The target is an ABM domain-containing protein from Actinomycetes, and the sequence shown may be only one domain of it. ABM domains are small folds named after the antibiotic biosynthesis monooxygenases.

Target sequence: MSMHETTTLLFRNTMRITDGHMAGFRAAVARAVAFAERHGPQLMVQTFVDEERMLAHSFQLYRDSDAVRAHWRLADPYIREVMEHCRVECFEVFGEPDADVVAGVRSALGDQCVPAFSPRVAGFVRFATAPGA

The binder is a nanobody, a single antibody domain that reaches its target mainly through three variable loops, CDR1, CDR2 and CDR3. Residues in both chains are numbered sequentially along the sequences shown.

Starting nanobody: QVQLQESGGGLVQAGGSLRLSCAASAAPISKYIMGWYRQAPGKERAAAAAAGPDGGTYAADSVKGRFTISRDNAKNTVYLQMNSLKPEDTAVYYCAALTFFGAKGSYWGQGTQVTVSS

Here is the predicted structure of the unmutated complex.
Amino acid sequence: MSMHETTTLLFRNTMRITDGHMAGFRAAVARAVAFAERHGPQLMVQTFVDEERMLAHSFQLYRDSDAVRAHWRLADPYIREVMEHCRVECFEVFGEPDADVVAGVRSALGDQCVPAFSPRVAGFVRFATAPGA
Amino acid sequence: QVQLQESGGGLVQAGGSLRLSCAASAAPISKYIMGWYRQAPGKERAAAAAAGPDGGTYAADSVKGRFTISRDNAKNTVYLQMNSLKPEDTAVYYCAALTFFGAKGSYWGQGTQVTVSS
């Protein structure tokens, strides 16, 4: 009865923060994450910084390719704001995205980096659910 | 504003081939992600193949090696070459021009029926 979340997609974005832009980057990320929490389709968004290396890592978990499509249409201004403060150094997609999502990732990155796509071997997601809470 | 019209659908026996065409008008397709989607009876519409503006092409696992998308920006046209057709490929096939950025959606054709008989 219960299925694996075999349609889920995990995105990892490694961003090089522009010198002198750490405060702007943190503010833009906070706005983007707040928007995603209220309105976005992601099951999880976590963004971390390594200030010594001026790197950030964003992890985003989507239920499926439809969720990715919805996020990109909704959040474009927030994504653009974040990208004023960084460039994409490495972009990774884990799972099996639909063909148009693959095309969309490559189009969005342009020549910043070549995205990596790694299919799922195994996995699960366990979150505290609150049907009785 | 781009307007899309599919053609080339029809009835074909299993193992056969079809080539679908998608003619675009009112705007060039050069900046869009172009996709072919299909909807079988009682099923959700699913992406079959896509072509990025950079020339990269991608296909769903269920059709890899059998379906090939191509785009001709000079003719403002997208094609889907469908080989080794199976009855489960029976569906309405839609062409779409997509953006992933902004609140603006996507542009879709009206669809063309493909029926694969056994």

The structures described here, and every verdict on binding, came from computer prediction and not from laboratory measurement. Whether any of these designs really binds is unknown.

The site on the target was mostly helical. One stretch ran from Arg69 to Arg73 and included His71 and Trp72; another ran from Ala99 to Ala108. Ile79 was also helical, while Ala75 and Asp98 lay in loops. The surface was mixed: a broad aromatic ring at Trp72, small residues at Ala99, Ala103, Gly104 and Ala108, and charges at Asp100 and Arg106.

In the starting model, the binder's CDR3 laid Phe100 against target Arg69, Trp72, Asp100 and Gly104, and Phe101 against Trp72 and Ala108. Leu98 touched Asp100. From CDR2, Ala50 met Ala99 and Asp100, Pro53 met Ser107, and Tyr58 covered Ala99, Val102, Ala103 and Arg106, with a hydrogen bond to Arg106. Ile33 in CDR1 rested on Ala103 and Ser107, and framework Tyr37 hydrogen-bonded to Asp100. Two binder acids sat near target acids, Glu44 by Asp66 and Asp61 by Glu96. This was the first incumbent, the design to which each new one was compared.

The first design carried F101Y in CDR3, where Phe101 had touched target Trp72 and Ala108. It scored about level with the incumbent, which stayed in place. Tyr101 kept Ala108 but lost Trp72. The two side chains are both aromatic and similar in size, which probably explains the small effect.

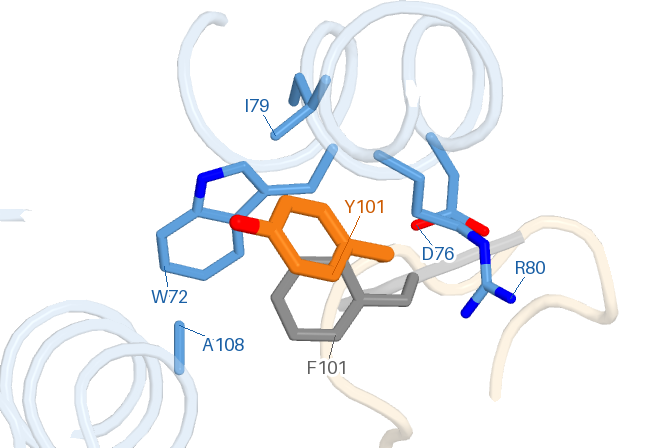
F101Y in close-up, with the old side chain in gray, the new one in orange and target residues, including Trp72 and Ala108, in blue. In every panel, a dashed line is a polar contact in that particular model; some don't hold up in repeat predictions, and the text doesn't count them.

G102S changed the neighboring CDR3 residue. Gly102 had no side chain to offer, but its backbone hydrogen-bonded to target Asp76. The serine design was superior by the score and became the incumbent. Yet Ser102 held no steady contact with the target, and Pro53 lost its contact with Ser107. The contacts therefore do not explain the gain.

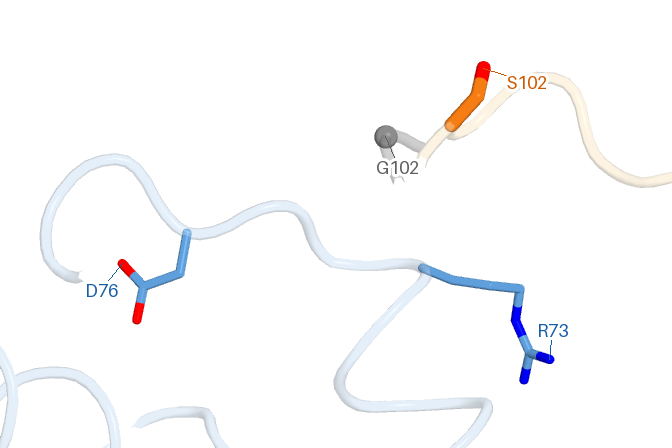
G102S in close-up, with target residues Arg73 and Asp76.

A50G addressed CDR2, where the small methyl group of Ala50 had rested on target Ala99 and Asp100. The design was far inferior by the score, and the incumbent was kept. The model no longer placed the binder with confidence, so no new contacts can be read. Glycine removes the only side-chain atoms Ala50 had to offer, a likely part of the loss.

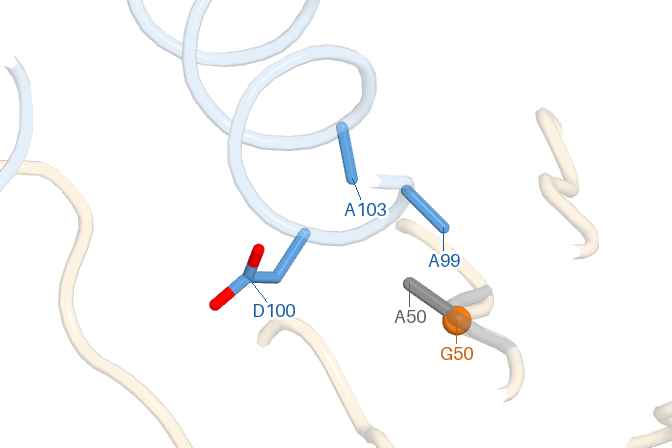
A50G in close-up, laid onto the earlier design's pose, with target residues Ala99, Asp100 and Ala103.

A50V took the same residue, with the same contacts to Ala99 and Asp100, in the direction of greater size. This too was a much poorer predicted binder than the incumbent, which remained, and again the docking could not be modelled reliably. Valine is bulkier than alanine, so the space here was probably tight. Taken with A50G, the result suggests that alanine's size suited the spot.

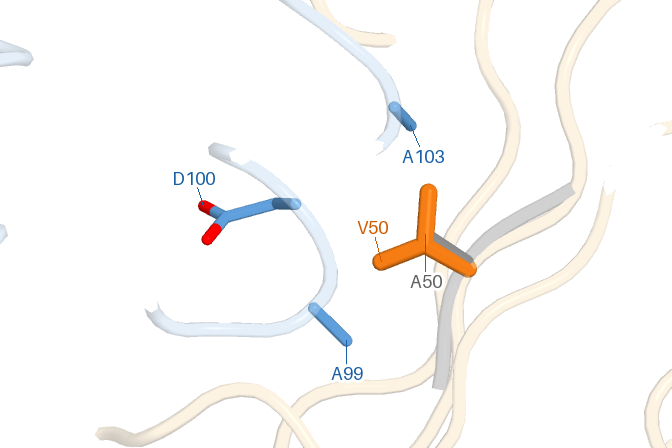
A50V in close-up, laid onto the earlier design's pose, with target residues Ala99, Asp100 and Ala103.

Three substitutions came together in the following design: S30E and I33T in CDR1, and S106D in CDR3. Ile33 had packed against target Ala103 and Ser107, whereas Ser30 and Ser106 had made no steady contact. The trio scored far below the incumbent, which was retained, and no dependable pose emerged. It exchanged a greasy side chain for a more polar one and added two negative charges; either change might have hurt, but the design cannot show which did.

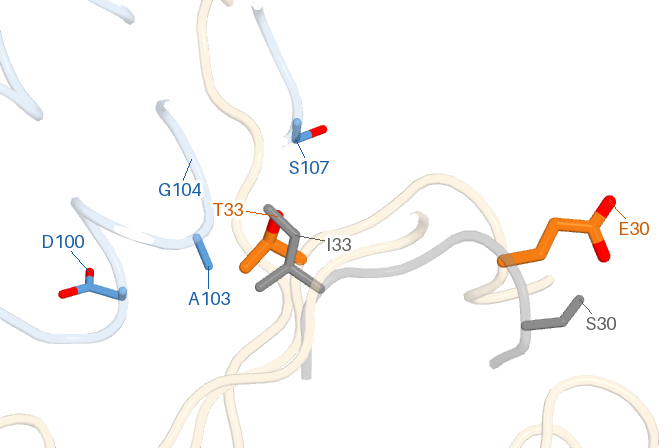
I33T and S30E in close-up, with target residues Asp100, Ala103, Gly104 and Ser107.

A103S lay farther along CDR3, at an alanine with no steady target contact. The design was a better predicted binder and replaced the incumbent. Ser103 came just within reach of target Arg73. A small polar side chain is compatible with a charged neighbor, but so slight a contact is thin evidence for the cause.

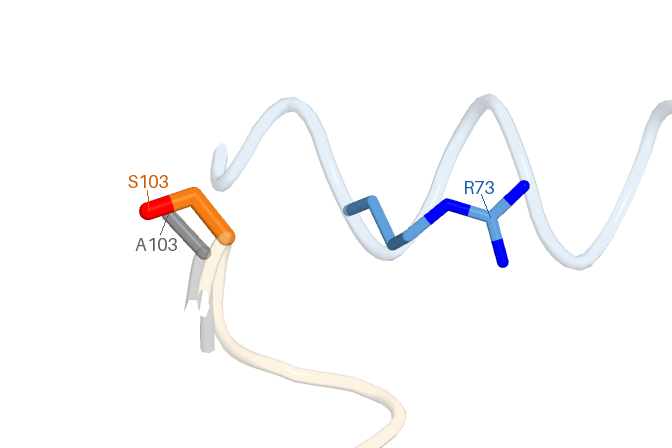
A103S in close-up, with target residue Arg73.

F100I replaced an aromatic CDR3 residue that had spread over target Arg69, Trp72, Asp100 and Gly104. The outcome was roughly a tie, and the incumbent stood. Ile100 kept Trp72 and Gly104, gave up Arg69 and Asp100, and picked up Ser107 and Ala108. Elsewhere, Ala47 reached Asp98, Pro53 met Ser107, and Phe101 gained a backbone-to-backbone hydrogen bond with Trp72 while losing Gly104. Isoleucine is also hydrophobic, which may be why it served about as well.

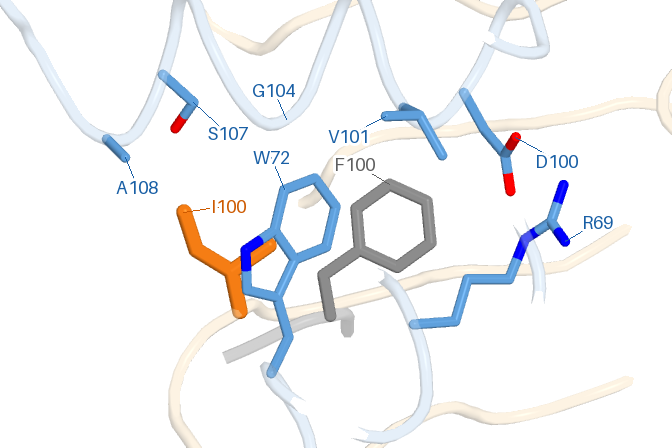
F100I in close-up, with target residues including Arg69, Trp72, Asp100, Gly104, Ser107 and Ala108.

F101V returned to the neighboring phenylalanine, which in this incumbent touched target Trp72, Gly104 and Ala108. The valine design was drastically inferior by the score, leaving the incumbent unchanged. Val101 kept no steady contact with the target, and Phe100 lost Asp100. Valine is smaller and has no aromatic ring, so it probably could not cover the surface that phenylalanine had.

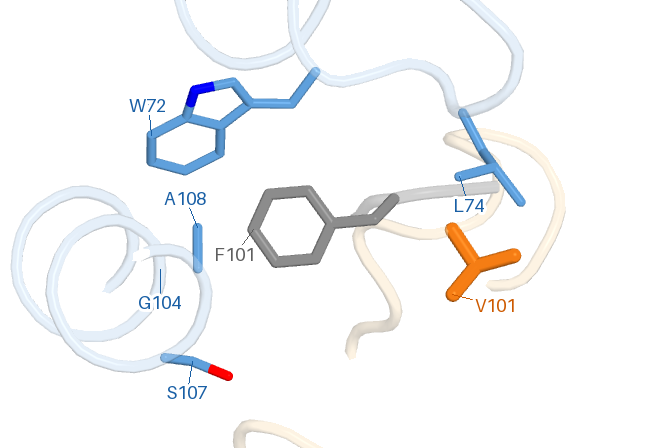
F101V in close-up, with target residues Trp72, Leu74, Gly104, Ser107 and Ala108.

The design after that combined I33V, F100V and F101Y. Ile33 had packed on target Ala103 and Ser107, Phe100 on Arg69, Trp72, Asp100 and Gly104, and Phe101 on Trp72, Gly104 and Ala108. Together the three were superior by the score, and the design became the incumbent. Val33 kept Ala103, and Val100 kept Trp72. Tyr101 packed on His71, Trp72, Ile79 and Ala108, hydrogen-bonded to His71, and shared a backbone-to-backbone hydrogen bond with Trp72. Pro53 regained Ser107, and Asp54 formed a salt bridge with Arg106. The richer contacts around Tyr101 fit the gain, but F101Y alone had been neutral in an earlier background, so the credit belongs to the group.

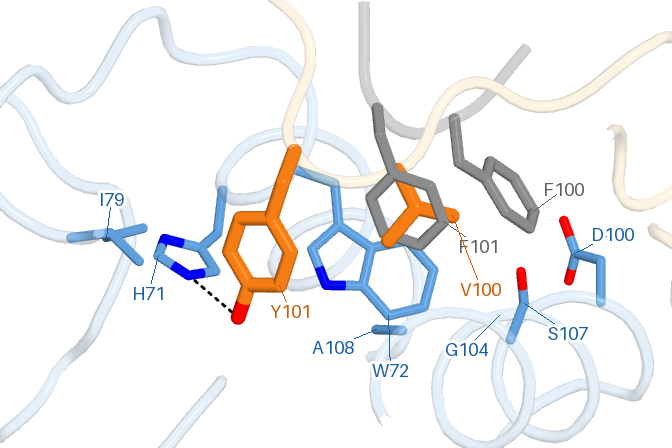
F101Y and F100V in close-up, with target residues including His71, Trp72, Ile79, Asp100 and Ala108.

T99R placed a long, positively charged side chain in CDR3, where Thr99 had only grazed target Trp72. By the score this design was superior, and it took over as the incumbent. Arg99 itself settled on no target residue. Val33 gained a contact with Asp100 while Leu98 lost its own, an exchange too even to account for the improvement.

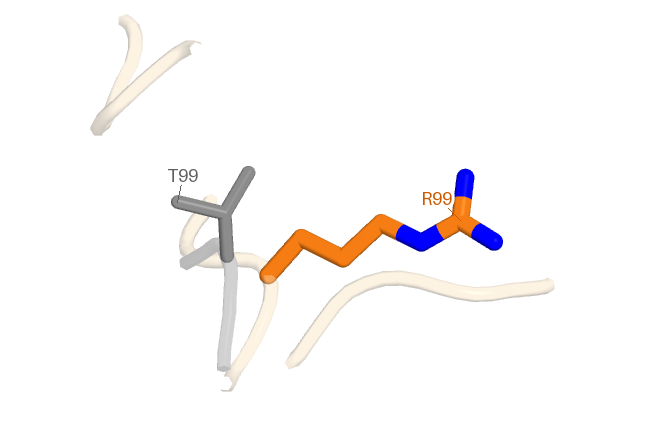
T99R in close-up, with no target residue close enough to be drawn.

Y101F removed one hydroxyl group from the tyrosine that packed on target His71, Trp72, Ile79 and Ala108 and hydrogen-bonded to His71. The score hardly moved, and the incumbent held its place. Phe101 kept all four packing contacts and the backbone-to-backbone hydrogen bond with Trp72; only the bond to His71 went. The shared aromatic ring therefore seems to have mattered more to the prediction than the hydroxyl.

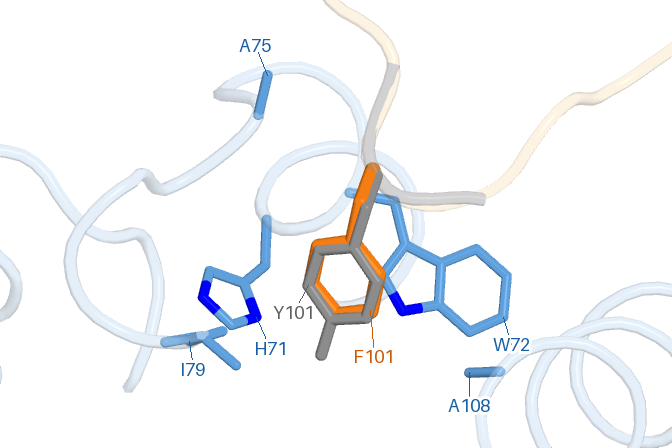
Y101F in close-up, with target residues His71, Trp72, Ala75, Ile79 and Ala108.

Y58R altered the CDR2 tyrosine that covered target Ala99, Val102, Ala103 and Arg106 and hydrogen-bonded to Arg106. The result was a far poorer predicted binder than the incumbent, which was kept, and its placement was too uncertain to yield contacts. Arginine lacks the aromatic ring and would bring a positive charge toward the positive Arg106, a plausible reason for the failure.

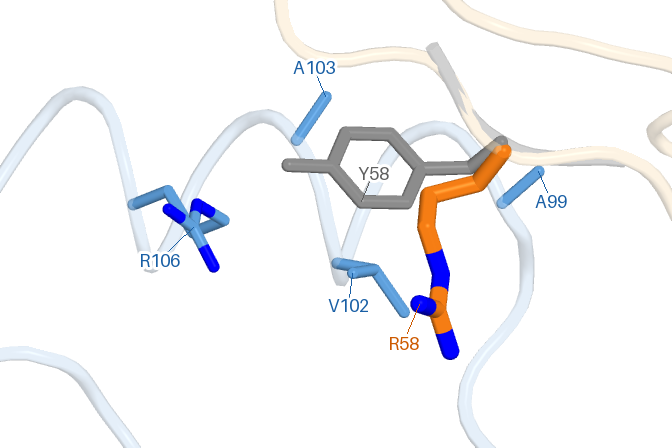
Y58R in close-up, laid onto the earlier design's pose, with target residues Ala99, Val102, Ala103 and Arg106.

P53L exchanged one hydrophobic CDR2 residue for another where Pro53 touched target Ser107. The two designs were nearly indistinguishable by the score, so the incumbent remained. Leu53 still met Ser107, although Val33 lost Asp100. Preserving that modest hydrophobic contact probably kept the score level.

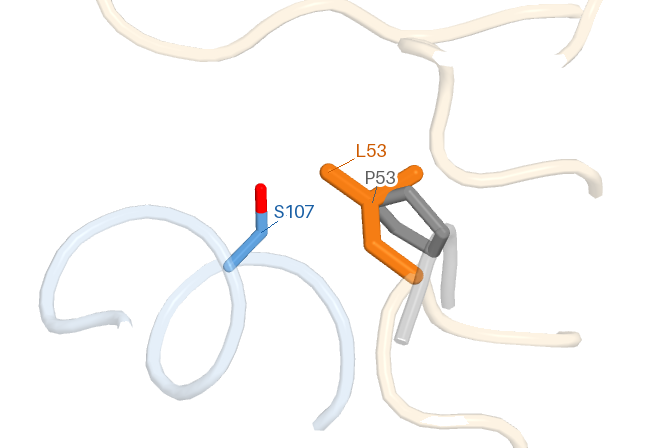
P53L in close-up, with target residue Ser107.

G52W put the largest natural side chain in place of a CDR2 glycine that had come only lightly against target Ala103. The design was inferior by a wide margin, the incumbent stayed, and the model found no trustworthy arrangement. Tryptophan's bulk was probably too much for a position so close to the target.

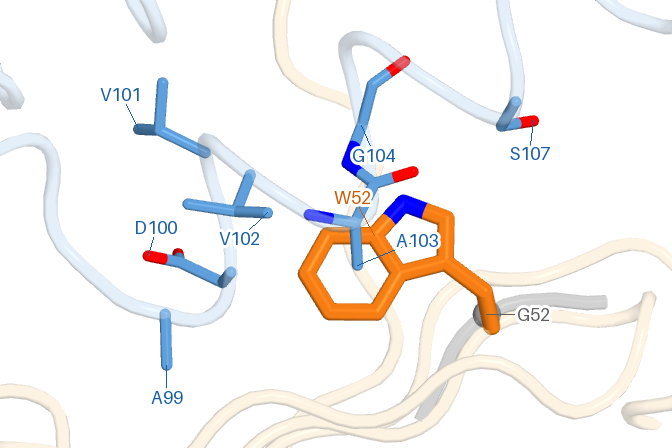
G52W in close-up, laid onto the earlier design's pose, with target residues including Ala99, Asp100, Ala103, Gly104 and Ser107.

Y101A cut back the CDR3 tyrosine, with its packing on target His71, Trp72, Ile79 and Ala108 and its hydrogen bond to His71. It was a plainly poorer predicted binder, and the incumbent was retained. Ala101 kept only the backbone-to-backbone hydrogen bond with Trp72. That bond evidently could not make up for the missing ring in the prediction.

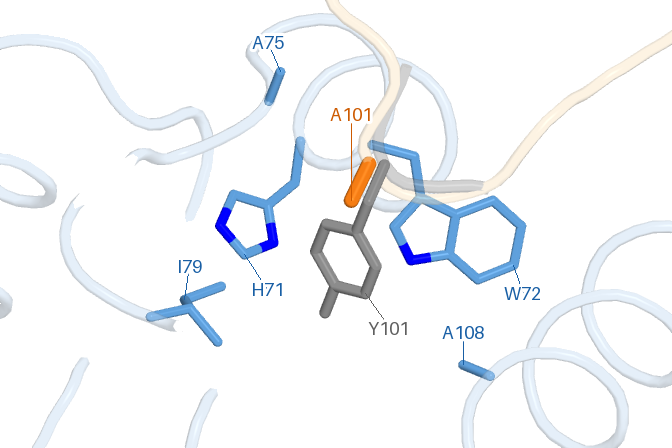
Y101A in close-up, with target residues His71, Trp72, Ala75, Ile79 and Ala108.

Another design joined V33I in CDR1, Y58F in CDR2 and Y101S in CDR3. Val33 had packed on target Asp100 and Ala103; Tyr58 on Ala99, Val102, Ala103 and Arg106, with its hydrogen bond to Arg106; and Tyr101 on His71, Trp72, Ile79 and Ala108, with its bond to His71. The combination was far inferior by the score and did not displace the incumbent, and the binder's position could not be predicted with confidence. Losing the ring at 101 is a likely contributor, given Y101A, but the shares of the other two remain unknown.

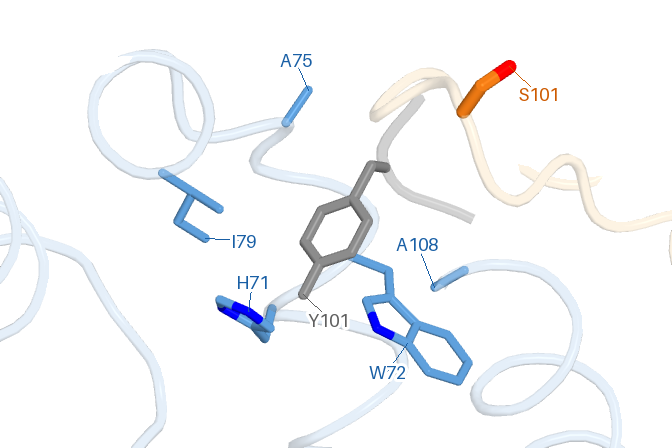
Y101S in close-up, laid onto the earlier design's pose, with target residues His71, Trp72, Ala75, Ile79 and Ala108.

The best design overall was therefore the one completed by T99R. It differed from the starting nanobody by I33V, T99R, F100V, F101Y, G102S and A103S, and it was a far better predicted binder, with a confidently modelled interface.

Best design: QVQLQESGGGLVQAGGSLRLSCAASAAPISKYVMGWYRQAPGKERAAAAAAGPDGGTYAADSVKGRFTISRDNAKNTVYLQMNSLKPEDTAVYYCAALRVYSSKGSYWGQGTQVTVSS

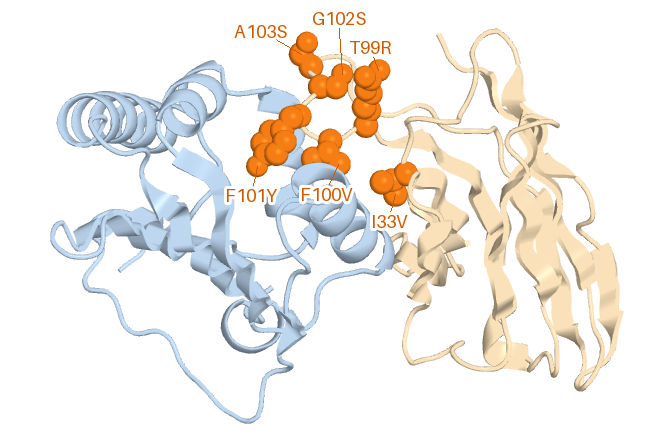
The whole final complex, with the target in pale blue, the binder in pale orange and the side chains that differ from the start as orange spheres.

For this target, the predictions favor a binder that sets an aromatic residue at position 101 against His71, Trp72, Ile79 and Ala108. Tyrosine and phenylalanine were nearly equivalent there, while valine and alanine lost ground. Position 100 was more tolerant: isoleucine matched phenylalanine, and valine belonged to a successful trio. In CDR2, the predictions favor alanine at 50, since both smaller and larger replacements failed, and glycine at 52, where tryptophan failed. Position 53 accepted proline or leucine against Ser107. Tyrosine at 58 suited the patch around Ala103 and Arg106, and arginine did not; phenylalanine there was tried only within a failed group. Position 33 carried isoleucine or valine in well-scored designs, while threonine appeared only in a failed trio. Asp54 paired sensibly with Arg106 and Tyr37 with Asp100, though neither was tested by substitution. Arginine at 99 and serines at 102 and 103 also raised the score, for reasons the contacts leave largely open. What the predictions advise against is bulk where CDR2 lies close to the target, positive charge facing Arg106, and the loss of the ring at 101.